Designing a nanobody against a YlxR domain protein

The target, a YlxR domain-containing protein from Micrococcales: MDGGDLRAGPVRTCVGCRRRDSQHLLVRVVRSSASSSRLQVDVRHHLPGRGAWLHPEPQCLHRALSRRAFDRAFRAPVDATDVESWIAQHVPGQHQARDDRQPESGSEH

The starting nanobody: QVQLQESGGGLVQPGGSLRLSCAASGSVSGIGAYGWYRQAPGKQRELVAAINLVLLIYYADSVKGRFTISRDNAKNTVYLQMNSLKPEDTAVYYCTARLPRRGKLYWGQGTQVTVSS

The site centers on target H24, L25 and the stretch from P56 to Q59, flanked by W86, H90, V91 and the N-terminal segment. The nanobody reaches it mainly through CDR2 and CDR3, with help from framework Y37 and L47. Numbering is sequential along each chain, not an antibody scheme. Every structure and outcome here is a computational prediction, not a lab measurement.

1. With Y58D in CDR2, binding is expected to increase over the starting design. The tyrosine rests against target A8 and H24, whereas aspartate hydrogen-bonds to S22 and H24 and touches L25. Those polar contacts probably outweigh the lost ring and a contact that binder R101 gives up with target Q59. This becomes the best design so far.

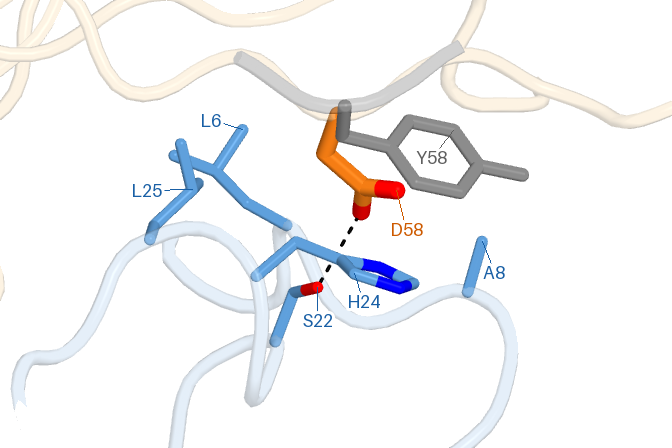
Y58D near target S22, H24 and L25, with the old side chain in gray, the new one in orange and target residues in blue. Here and below, any dashes link polar atoms that lie close in one sampled model; the text goes by what most predictions agree on, which may be fewer bonds.

2. R98N in CDR3 is predicted to be very unfavorable for binding. The arginine forms salt bridges with target D21 and E57, and without it the nanobody cannot be placed reliably. Asparagine probably lacks both the reach and the charge for this acidic patch. R98 stays.

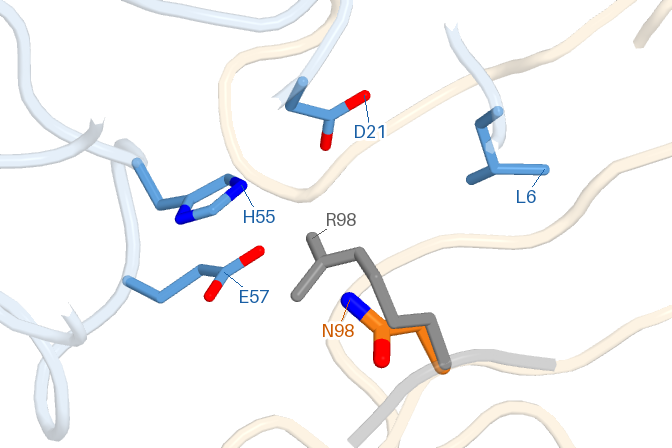
R98N, overlaid on the earlier pose, near target D21 and E57.

3. Next is P100S in CDR3, and predicted affinity worsens sharply. The proline lies against target E57, while the mutant has no dependable binding mode. In this sequence context, the loop may rely on proline's rigidity. The mutation is dropped.

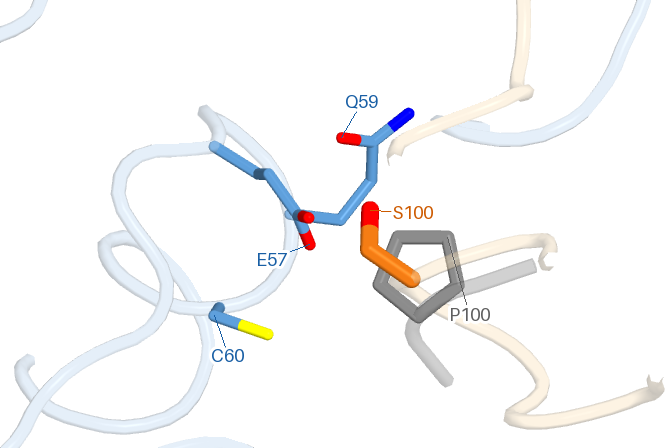
P100S, overlaid on the earlier pose, beside target E57, Q59 and C60.

4. With I57T in CDR2, binding is expected to rise above the best design so far. Both side chains only graze target H24 and L25, so local contacts explain little. The nanobody does shift, bringing binder L47 against target R7 and letting D58 form a salt bridge with it. The benefit may be indirect, and T57 is carried forward.

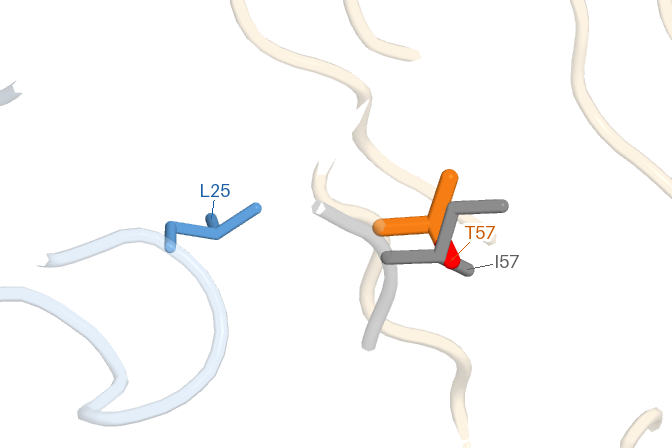
I57T beside target L25.

5. D58Y, which restores the original tyrosine, is predicted to be strongly unfavorable. The hydrogen bond to target S22 and the salt bridge with R7 disappear, and the ring returns to A8 and H24. As the pose moves, binder L47 trades target R7 for L6 and L105 picks up G3, apparently poor compensation. D58 stays.

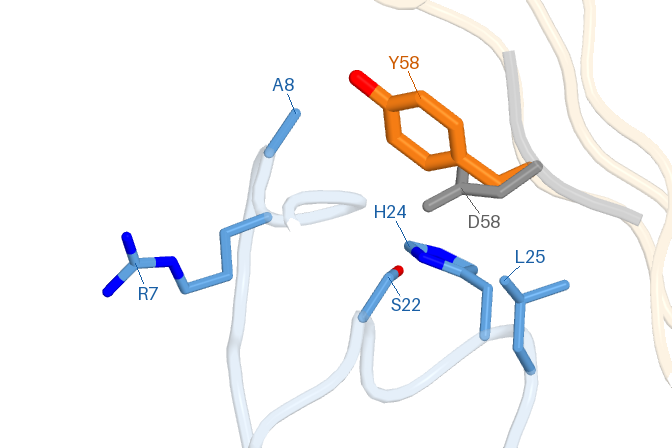
D58Y among target R7, A8, S22, H24 and L25.

6. For N52I in CDR2, modelled affinity falls steeply. The asparagine hydrogen-bonds to the backbone of target L25, which an isoleucine side chain cannot do, and the mutant finds no convincing placement. That bond may hold CDR2 in register, and N52 is kept.

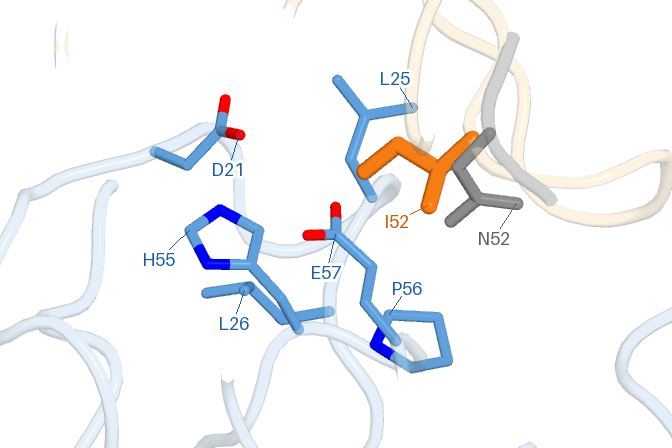
N52I, overlaid on the earlier pose, near target L25, L26 and P56.

7. With V54F in CDR2, binding is expected to drop far below the best design so far. Valine nestles among target P56, W86, H90 and V91, but the mutant's position is uncertain. Phenylalanine is also hydrophobic, so its bulk is the likely problem. V54 stays.

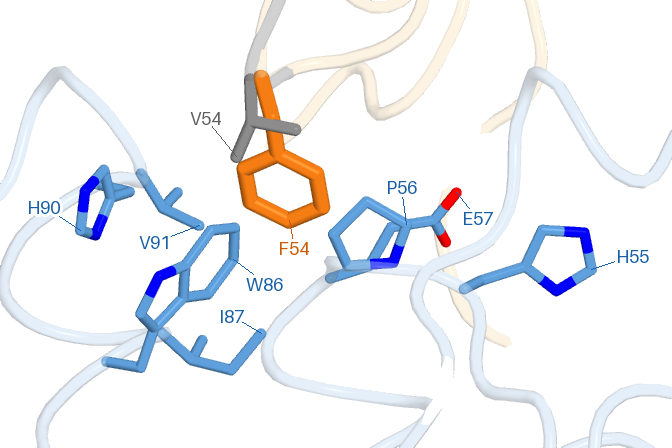
V54F, overlaid on the earlier pose, among target P56, W86, H90 and V91.

8. R101L in CDR3 is predicted to be favorable for binding. Arginine only brushes target R63, a like charge, while leucine settles against C17 and the helix bearing Q59, C60 and R63. Better nonpolar packing and less repulsion could both contribute. The pose shifts, costing binder L47 its contact with target R7 and D58 its salt bridge there, yet this is now the best design so far.

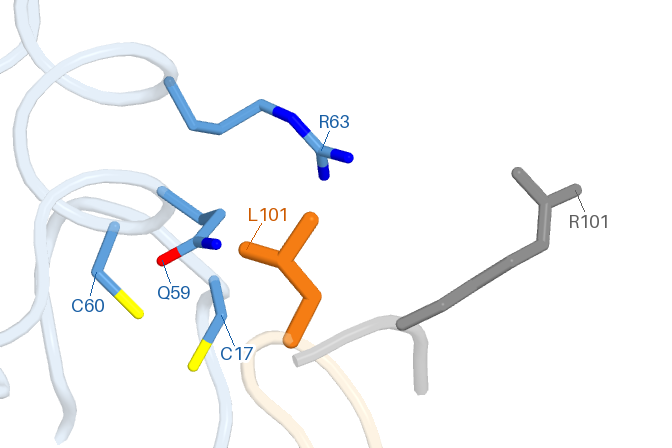
R101L beside target C17, Q59, C60 and R63.

9. N52A comes next, and predicted affinity is much worse. Alanine cannot supply the side-chain hydrogen bond to the backbone of target L25, and no trustworthy complex emerges. Since small alanine fares as poorly as bulky isoleucine, the missing polar group is a likelier cause than crowding. N52 remains.

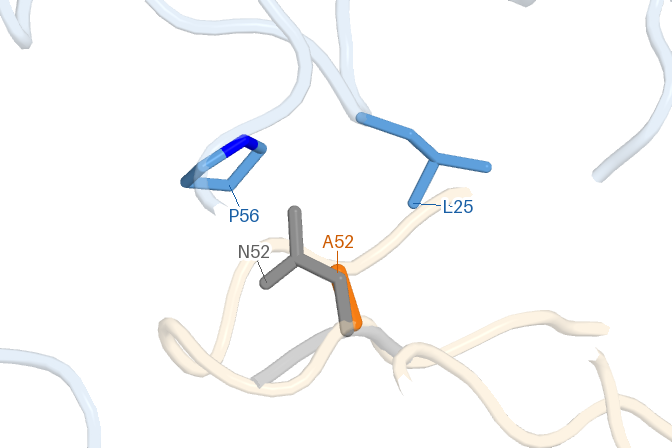
N52A, overlaid on the earlier pose, near target L25 and P56.

10. With L101F, binding is expected to decrease relative to the best design so far. Phenylalanine keeps target C17, Q59 and R63 but loses C60, suggesting that the flat ring fits less snugly than leucine. The shifted pose restores binder L47's contact and D58's salt bridge with target R7, so these alone do not secure a better result. L101 stays.

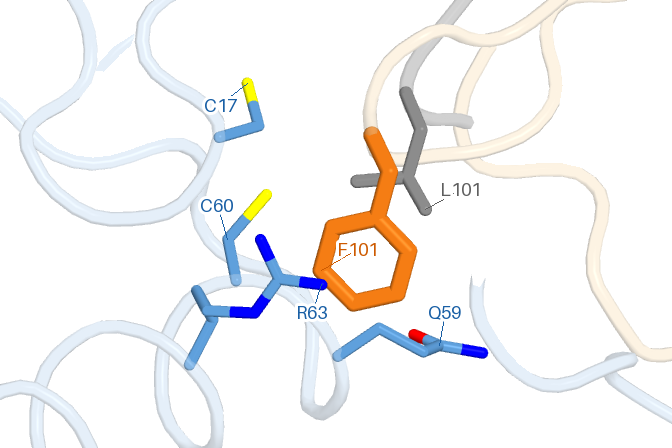
L101F beside target C17, Q59, C60 and R63.

11. L53Y in CDR2 is unfavorable for predicted binding. Leucine sits against target E57 and V91, while tyrosine leaves E57 and reaches P58 and P92. The nanobody moves, with L47 gaining target R7 and V54 losing V91. The larger ring may disturb its neighbor's fit, and L53 is retained.

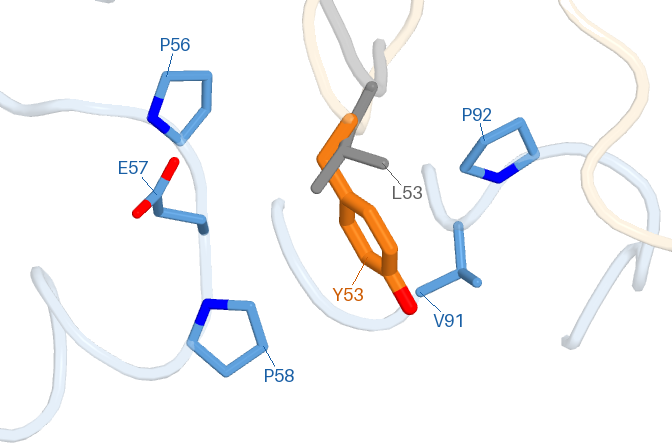
L53Y near target E57, P58, V91 and P92.

12. For L105E in CDR3, computed affinity worsens. Neither side chain touches the target consistently here, but the pose changes and binder R98 switches its salt bridge from target E57 to D21. The added negative charge might influence that arginine, though the contacts do not settle the cause. L105 stays.

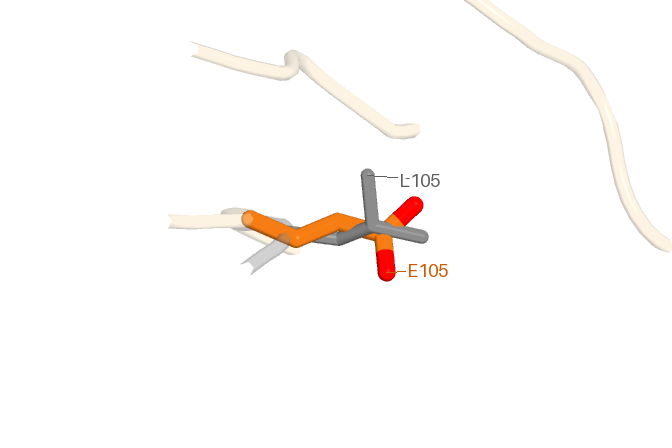
L105E, with the old binder overlaid on the new pose and no target residue close enough to draw.

13. With P100L, binding is expected to fall well below the best design so far. Proline now leans on target Q59, and leucine touches both Q59 and E57. In the altered pose, binder L56 meets target L25, but R98 loses its salt bridge with E57. A bulky, nonpolar neighbor may interfere with that pairing. The mutation is discarded.

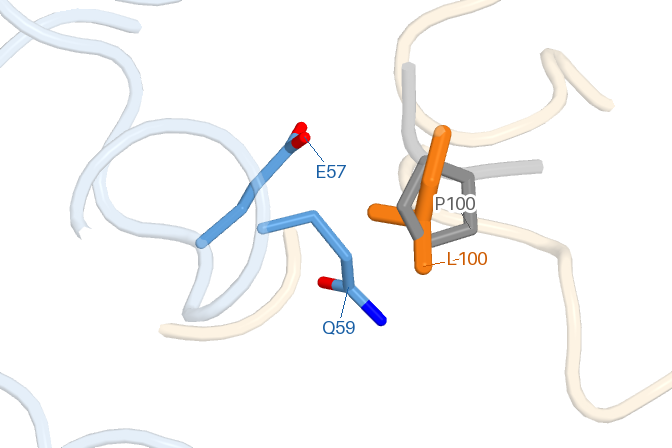
P100L beside target E57 and Q59.

14. P100S, this time alongside T57 and L101, is predicted to be favorable. Serine keeps proline's contact with target Q59 and adds a hydrogen bond to E57. Elsewhere, binder D58 comes against target R7 and V54 loses V91. The same mutation fared very poorly before I57T and R101L. Perhaps L101 now steadies the loop and makes proline dispensable, but no mutant separates the two changes. S100 joins the best design so far.

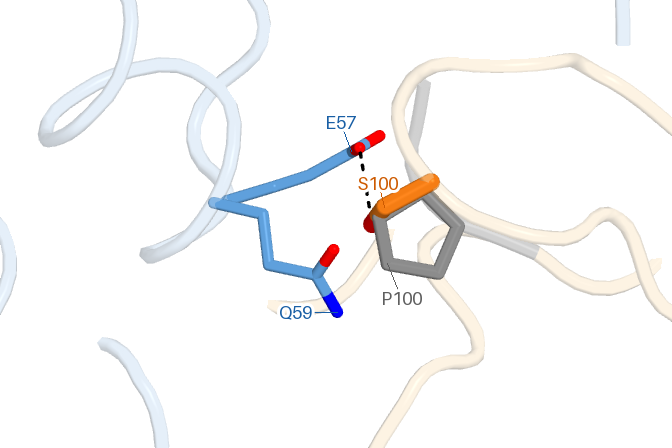
P100S beside target E57 and Q59.

15. D58Y is tried in this new background, and predicted affinity worsens. Tyrosine again lies on target A8 and H24, giving up R7, L25 and the S22 hydrogen bond. As the pose shifts, binder Y37 bonds to the backbone of target D5, and R98 touches L6 and swaps E57 for D21. Aspartate wins even without its R7 salt bridge, pointing to S22 and L25 as the steadier advantage. D58 stays.

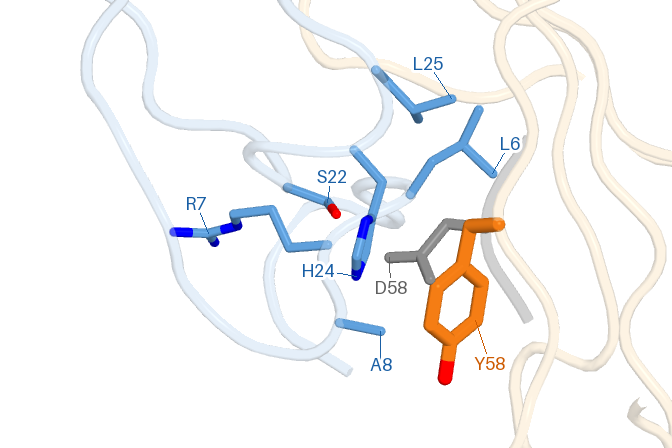
D58Y among target R7, A8, S22, H24 and L25.

16. With S100K, binding is expected to decrease greatly. Serine hydrogen-bonds to target E57 and touches Q59, whereas the lysine mutant cannot be positioned with confidence. A positive charge looks attractive beside glutamate, but this result and the leucine mutant suggest there is little room. S100 stays.

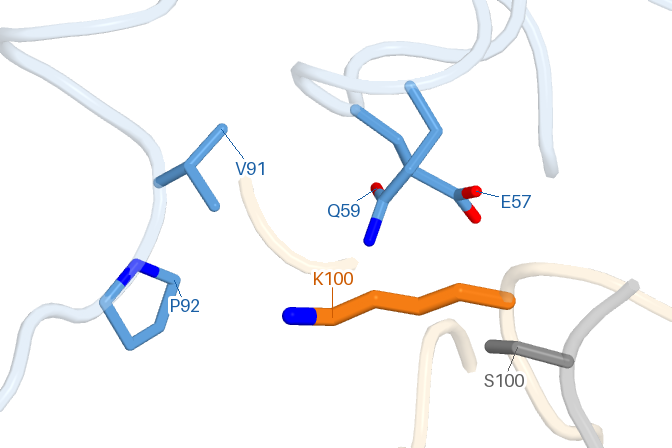
S100K, overlaid on the earlier pose, near target E57, Q59, V91 and P92.

The best design overall carries I57T, Y58D, P100S and R101L. It is predicted to bind far better than the starting nanobody, with a confidently modelled interface.

Its sequence: QVQLQESGGGLVQPGGSLRLSCAASGSVSGIGAYGWYRQAPGKQRELVAAINLVLLTDYADSVKGRFTISRDNAKNTVYLQMNSLKPEDTAVYYCTARLSLRGKLYWGQGTQVTVSS

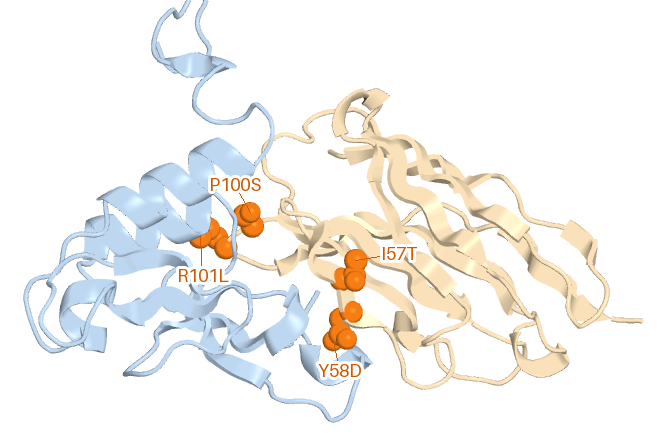
The final complex, with the target in pale blue, the binder in pale orange and side chains that differ from the start as orange spheres.

In CDR2, the predictions favor asparagine at 52 to bond with the backbone of target L25, and aspartate at 58 to bond with S22 beside H24. They favor moderately sized aliphatic side chains between these positions: L53 against target E57 and V91, and V54 against P56, W86 and H90. Threonine is preferred to isoleucine at 57, probably indirectly.

In CDR3, they favor arginine at 98, paired with target E57, and leucine at 101 against C17, Q59, C60 and R63. Serine at 100 adds a hydrogen bond to E57, but helps only in the background containing T57 and L101. Leucine is preferred at 105, where it touches target M1 in the final model.

The predictions argue against aromatic rings at binder positions 53, 54, 58 and 101, nonpolar replacements at 52, loss of the arginine at 98, long side chains at 100 and glutamate at 105. Overall, they favor a close fit and well-placed polar groups over added bulk.